# Mutations in a minibinder designed against a Campylobacter sputorum beta-lactamase

The target is a beta-lactamase from *Campylobacter sputorum*, possibly a single domain of it.

Target sequence: MLKKLFLFILFFCFSFGEELEEYISKCNNGDAKACLEAGVFYDSKEKDIIKRRELQKPLFQKGCDLGNGMSCLNLHSIYVFENKFIEALQYLKTGCENLNHPTSCQQLGLAYKMGDYGLNKDIKKAKFYYKKACKLGLQLSCNYAKEL

Starting binder sequence: MKYLYTLGAYLPDPDGKFLILDVEKKGDKVILHALNEDTGEEKTVTKTLEELEKEAEELDDFNFKEAVEIIKNFL

Predicted starting complex, target first:
């Protein structure tokens, strides 16, 4: 009976909640990547899309503010799902222009190619941002820039 | 043909976490361009909607499930 109780306690100690609490604590202490990891953790833990997004937003926001480009990109994706395209574009620009995040630059190039987020279609800007992503190491964007 | 922006979703892959960069529909095929941000490895994979739906059912990732639903409705 005592050994069975210890197995249940040990199982709960390896539970998702304990790992998540550690990431959140590190995020609150200024670890930008921990903010990303805490936010991403909810992808497998919270089925309710509205509740999941509300839990993720402040974590990705803090990771973005702390300089994690992938956090900015995840926050952009949440705002796209909410049809908040001005906000989505803002975080895409932050990731690319302020943080030199190559994926954010590629996505911004696509936005100018398509004229999305309230942008006017602008092939010259699309090529510029694809070239920026290419210089930052994203090979797919090198090819995209040449095709324009 | 229409491009879909990254949804912050990861493509299931035995080689690691591959962020979906964009999606192109070509007939009944879905072409996914993806990046492993840890290694820098880039992949282009082609799947059917049926394959994506099956993976979405099996994967414990609610964000990927939503991305597949958006890809389906993009039709």
């Amino acid at each position: 009976m005592l050994k069975k109780l210890f197995l249940f306690i040990l199982f709960f100690c390896f539970s998702f909640g304990e790992e998540l609490e550690e990431y959140i604590s590190k995020c609150n202490n200024g670890d930008a990547k921990a903010c990303l990891e805490a936010g991403v953790f909810y992808d497998s833990k919270e089925k309710d899309i509205i509740k999941r997004r509300e839990l993720q937003k402040p974590l990705f926001q803090k990771g973005c503010d702390l300089g994690n480009g992938m956090s900015c990109l995840n926050l952009h994706s949440i705002y796209v799902f909410e049809n908040k395209f001005i906000e989505a574009l803002q975080y895409l620009k932050t990731g690319c222009e302020n943080l030199n995040h190559p994926t954010s630059c590629q996505q911004l190039g696509l936005a100018y190619k398509m004229g999305d987020y309230g942008l006017n279609k602008d092939i010259k800007k699309a090529k510029f941002y694809y070239k920026k992503a290419c210089k930052l190491g994203l090979q797919l964007s090198c090819n995209y820039a040449k095709e324009l | 043909m229409k491009y879909l922006y990254t949804l912050g979703a990861y493509l299931p892959d035995p080689d690691g976490k591959f962020l979906i960069l964009d999606v192109e529909k070509k007939g009944d095929k879905v072409i996914l361009h993806a990046l492993n941000e840890d290694t820098g490895e880039e992949k282009t994979v082609t799947k059917t909607l049926e394959e994506l739906e099956k993976e979405a059912e099996e994967l414990d990732d609610f964000n990927f499930k939503e991305a597949v639903e958006i890809i389906k409705n993009f039709l």

All structures and effects on binding described here are computational predictions, not measurements.

## Y5W + N63K

As a variant of the starting design, the first parent, Y5W + N63K is predicted to bind about equally well. Binder Y5 lies against target Q107, L110, A111, D116 and Y117 and hydrogen-bonds to D116, whereas tryptophan finds no lasting contact. Binder K63 stays against target D43 and adds a hydrogen bond to N74, which may offset the loss. The parent is retained.

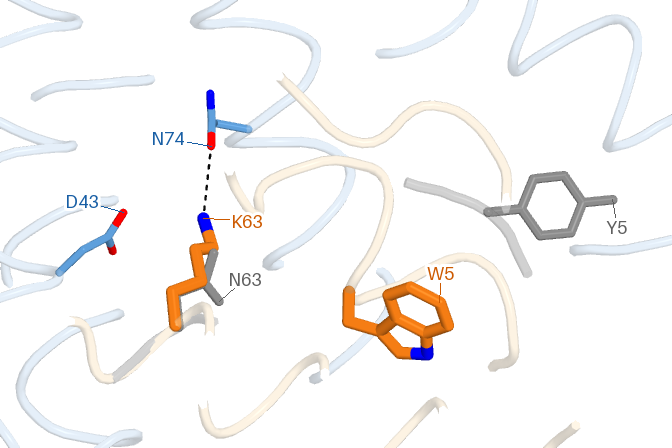
Y5W + N63K near target D43 and N74, with the old binder laid onto the new pose (old side chains gray, new ones orange, target residues blue). Each close-up shows one of several predicted models, with close polar atoms joined by dashes; the text goes by what most predictions agree on, which may be fewer bonds.

## L21I + F62Y + N63A

Modelled binding after L21I + F62Y + N63A moves upward. On the binder's first strand, I21 keeps leucine's contacts with target T103 and L138 and also reaches L140, extending a hydrophobic patch. Binder Y62 and A63 preserve the contacts around target D43, while binder M1 and K2 now meet target D116. No single mutation can be credited, and all three pass into the new parent.

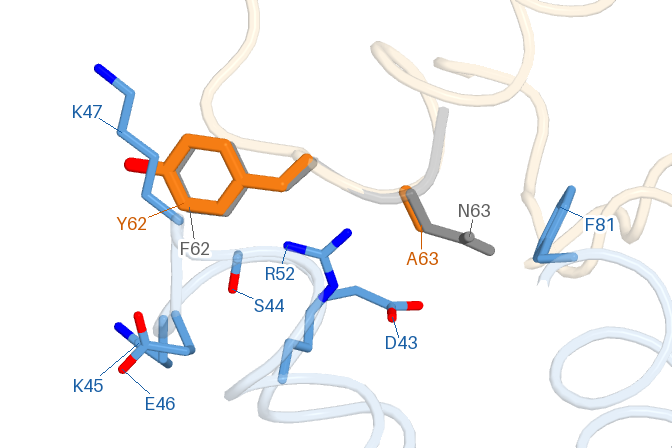
F62Y + N63A beside target D43, S44, K45, E46, K47, R52 and F81.

## E42S

As a result of E42S, predicted affinity decreases sharply. From the binder's third strand, E42 rests against target L138 and Q139 and hydrogen-bonds to the backbone of Q139 and L140. Serine keeps none of this, probably because it is too short and lacks the carboxylate that suits backbone NH groups. E42 stays.

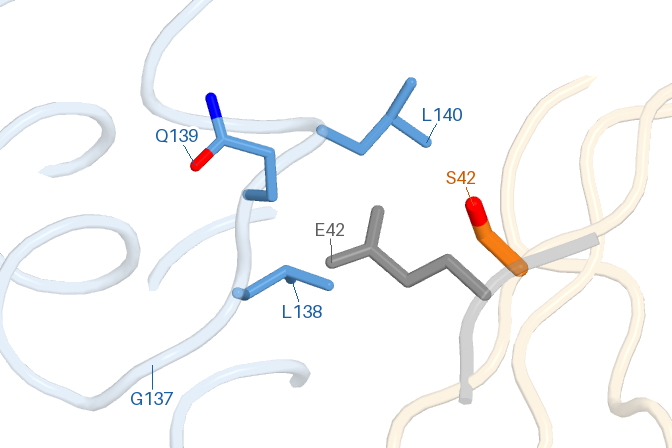
E42S beside target G137, L138, Q139 and L140.

## Y5R + Y62P

With Y5R + Y62P, the modelled binder appears to bind much less tightly. Arginine only grazes the target site that Y5 fills. Binder P62 keeps contact with target K47 but loses S44, E46 and the backbone hydrogen bond to D43, consistent with proline's missing amide hydrogen. Either loss could matter, and both tyrosines remain.

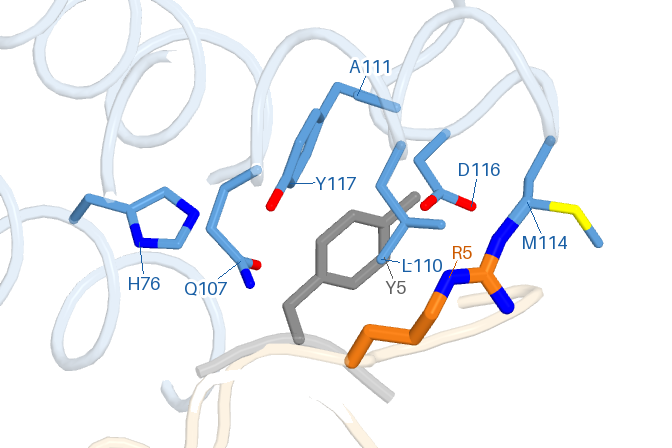
Y5R among target H76, Q107, L110, A111, M114, D116 and Y117.

## Y5F + H33N + E66Q

Predicted binding after Y5F + H33N + E66Q is worse than the parent's. Without the hydroxyl, binder F5 loses the hydrogen bond to target D116 and merely brushes Q107 and L110. Binder N33 still meets target L140, while Q66 trades a salt bridge with target R52 for a hydrogen bond. The cost cannot be apportioned, and the candidate is dropped.

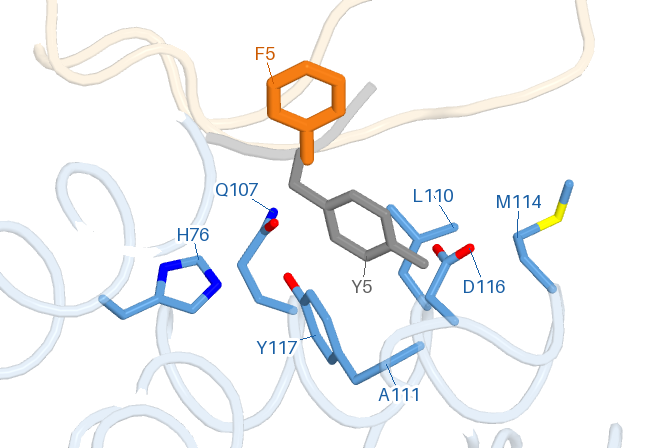
Y5F among target H76, Q107, L110, A111, M114, D116 and Y117.

## I21Y

I21Y seems to leave computed affinity intact. Tyrosine keeps isoleucine's contacts with target T103, L138 and L140 and adds Q106, although binder D22 no longer lies against target Y144. The site evidently has room for this ring, but the parent keeps I21.

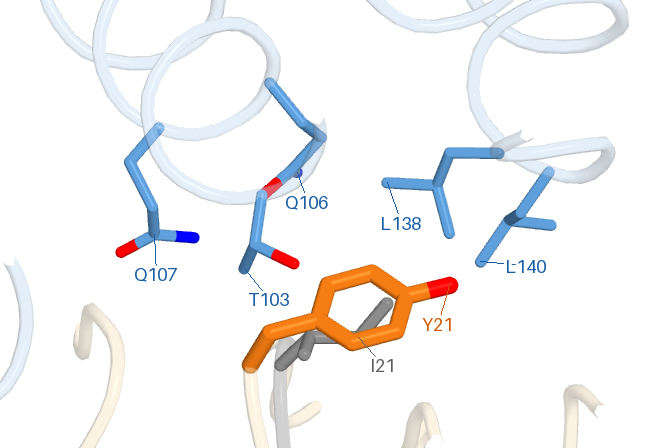
I21Y beside target T103, Q106, Q107, L138 and L140.

## L4F + F74Y

As a variant of the parent, L4F + F74Y is a stronger binder in the prediction. Binder F4 skims target L110, as leucine does, and now Q107 too, while neither residue at binder position 74 makes a persistent target contact. The contacts do not explain the gain. Both mutations are carried forward.

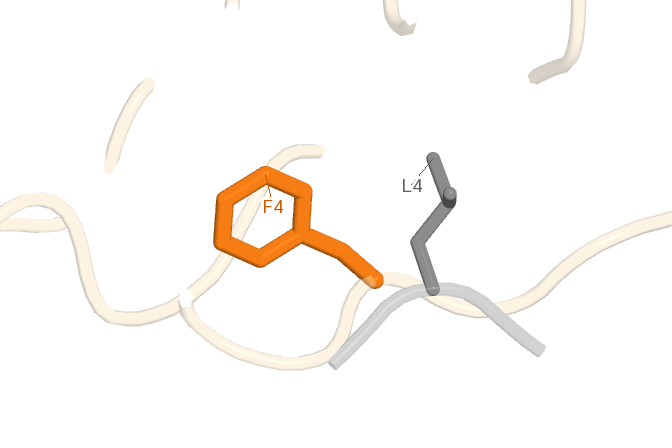
L4F, with no target residue near enough to be drawn.

## K17D

According to the model, binding after K17D moves downward. Binder K17 forms a salt bridge from a loop to target E37, and aspartate makes no lasting contact. Losing the complementary charge is the likely cause, so K17 stays.

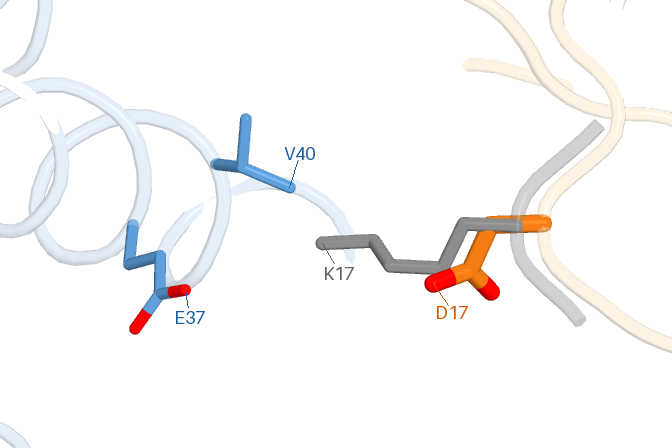
K17D near target E37 and V40.

## G8L

As a result of G8L, predicted affinity increases. Glycine, in the loop after the binder's first helix, hardly reaches the target, whereas leucine settles against target N74 and S77. Binder T6 loses backbone hydrogen bonds to target S77 and Q107, but binder M1 gains target M114 and D116, and binder K2 gains target V80. Filling unused space plausibly outweighs the losses, and this candidate becomes the parent.

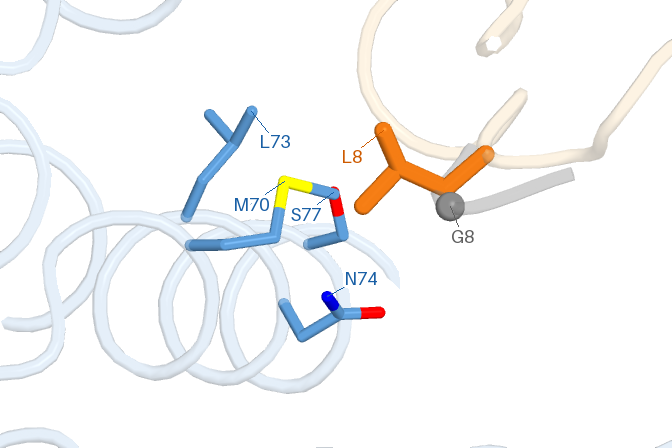
G8L beside target M70, L73, N74 and S77.

## F4H + E66I

With F4H + E66I, the binder is predicted to bind far less tightly. Binder H4 keeps target L110 and adds M114 and a hydrogen bond to D116, though binder M1 loses those two partners. Binder I66 still touches target I49 but cannot replace glutamate's salt bridges to R52 and R53. That lost charge pairing is a plausible, unisolated cause, and neither mutation is kept.

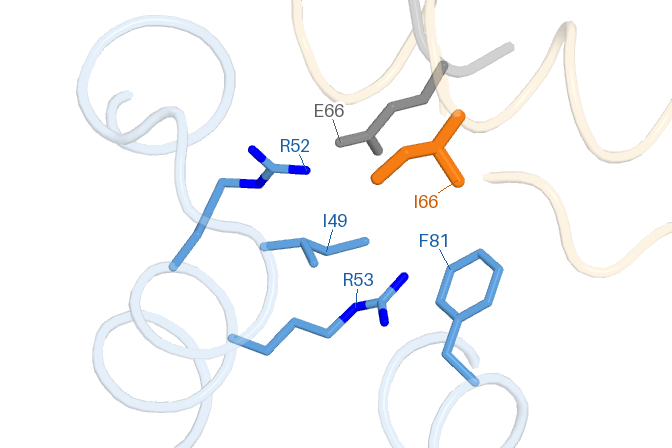
E66I beside target I49, R52, R53 and F81.

## Y5K

Computed binding after Y5K is worse than the parent's. Here binder Y5 contacts target H76, V80, Q107, L110, D116 and Y117, with side-chain hydrogen bonds to D116 and the A111 backbone. Lysine keeps only D116, through a salt bridge that apparently cannot make up for the ring's broad contact. Y5 stays.

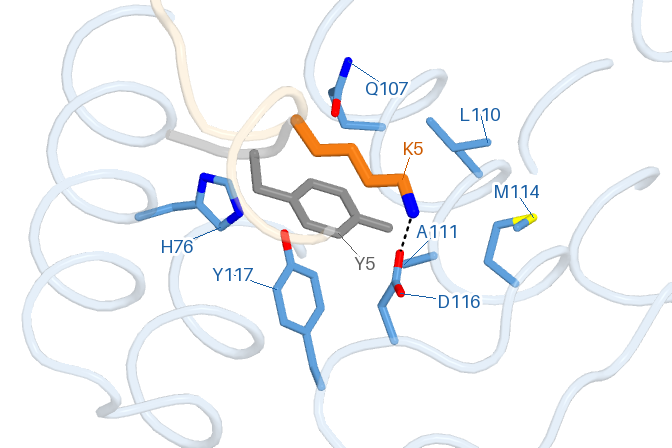
Y5K among target H76, Q107, L110, A111, M114, D116 and Y117.

## I21F

I21F seems to diminish predicted affinity. Phenylalanine keeps target L138 and L140 but loses T103 and the backbone hydrogen bond to Q106. Since tyrosine is tolerated in an earlier parent, ring size alone is an unlikely explanation, and its hydroxyl may better suit the polar edge of this site. I21 is retained.

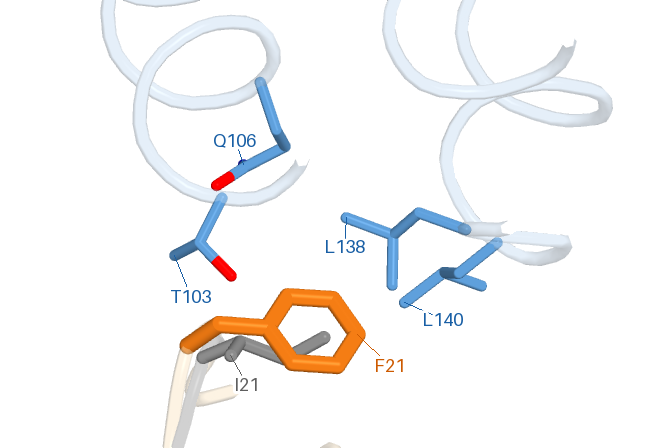
I21F beside target T103, Q106, L138 and L140.

## F4H + E37R + Y62R

As a variant of the parent, F4H + E37R + Y62R is expected to be a much weaker binder. The model cannot place it reliably, so its contacts are unknown. In the parent, binder F4 meets target L110, binder E37 hydrogen-bonds to target H101 and T103, and binder Y62 lies along target D43, S44, E46 and K47. Any of the three mutations could be responsible, and none is kept.

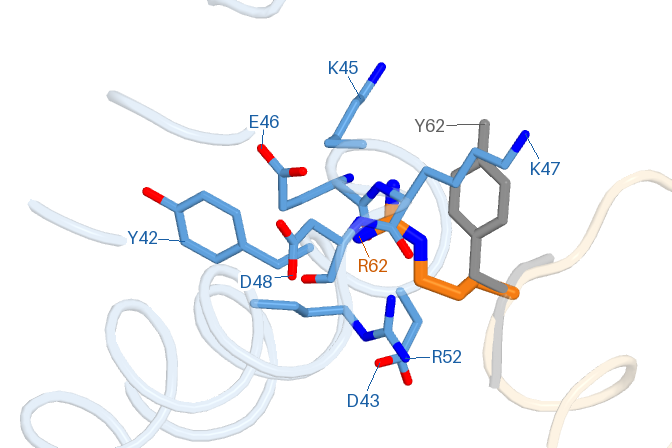
Y62R, with the variant laid onto the parent's pose, near target Y42, D43, K45, E46, K47, D48 and R52.

## D60R

Modelled binding after D60R moves downward. Binder D60, in a loop, only brushes target S44, whereas arginine hydrogen-bonds to that residue's backbone. Binder K2 loses target V80, but the contacts offer no clear explanation for the decline. D60 stays.

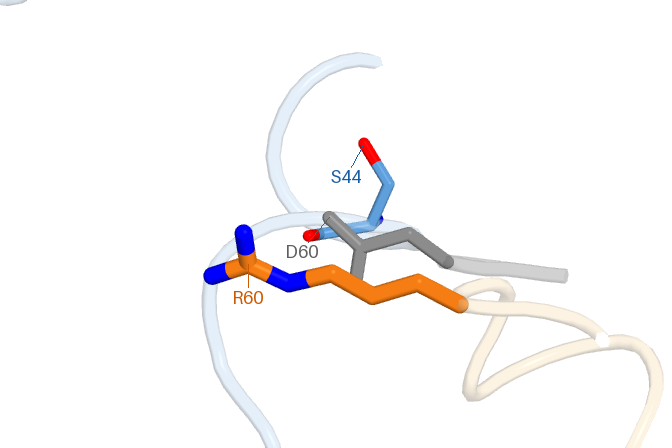
D60R beside target S44.

## L35P + D38E

As a result of L35P + D38E, computed affinity decreases steeply. Binder P35 still touches target L138, and binder E38 keeps the salt bridge to target K33 while approaching the like charge of target E37. Proline may distort the binder's second strand, and repulsion may add to the cost, but the two are not separated. The parent stands.

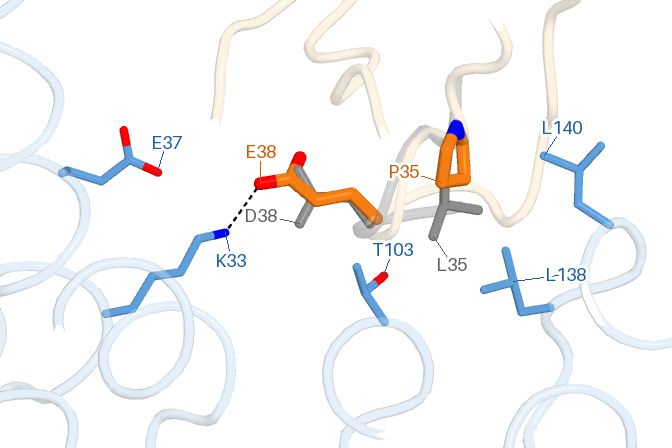
L35P + D38E near target K33, E37, T103, L138 and L140.

## I21L

With I21L, the modelled binder appears to bind less tightly. Leucine meets the same target T103, L138 and L140, but the backbone hydrogen bond shifts from Q106 to Q107, and binder M1 and K2 lose contacts. Isoleucine's branching, well suited to strands, may position the binder better. This reversion suggests that L21I contributes to the earlier gain, and I21 stays.

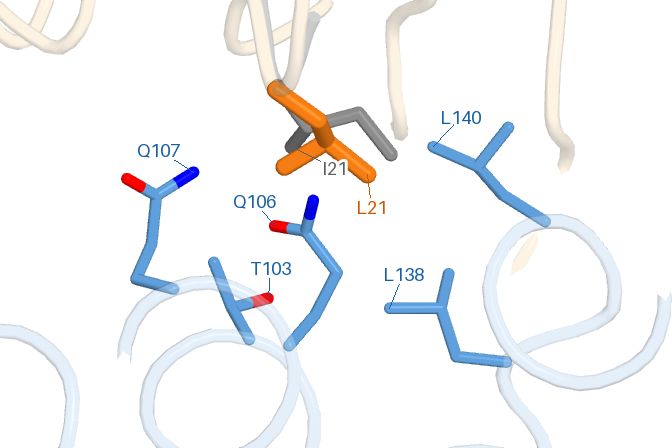
I21L beside target T103, Q106, Q107, L138 and L140.

## F4L + E42K

Predicted binding after F4L + E42K is far worse than the parent's. Binder L4 loosens the contact with target L110. Binder K42 only grazes target G137 and Q139, losing glutamate's hydrogen bonds to the backbone, and binder L35 parts from target L138. The result for E42S points toward position 42, although F4L may contribute. The candidate is dropped.

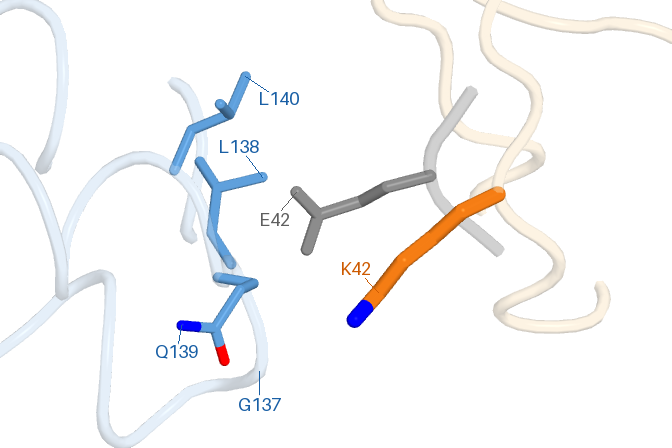
E42K beside target G137, L138, Q139 and L140.

## What the target wants from a binder

The best design carries L4F + G8L + L21I + F62Y + N63A + F74Y. It is predicted to bind far better than the starting design, with a confidently modelled interface.

Final binder sequence: MKYFYTLLAYLPDPDGKFLIIDVEKKGDKVILHALNEDTGEEKTVTKTLEELEKEAEELDDYAFKEAVEIIKNYL

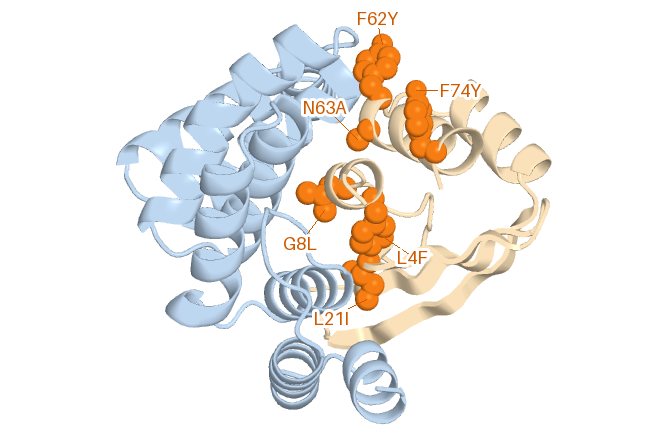
The final complex, with the target pale blue, the binder pale orange and side chains that differ from the start as orange spheres.

The predictions favor glutamate at binder position 42, facing the backbone of target Q139 and L140, where its loss is the costliest single mutation. Nearby, they favor isoleucine at binder position 21 against target T103, L138 and L140, with tyrosine tolerated but leucine and phenylalanine poorer. Binder position 8 does better with leucine than glycine against target N74 and S77. Tyrosine is the best-supported choice at binder position 5, between target Q107, L110 and D116, although tryptophan paired with N63K has no net cost.

The predictions also favor complementary charge, most clearly binder K17 opposite target E37. Evidence from combined mutations is less direct, but supports binder E66 opposite target R52 and R53, binder E37 beside target H101 and T103, and aromatic rings at binder positions 4 and 62.

They disfavor reversing these charges, placing arginine at binder position 60 and, in the combinations tried, putting proline at binder position 35 or 62. An added hydrogen bond or salt bridge is no guarantee of better predicted binding, particularly when it replaces broader contact.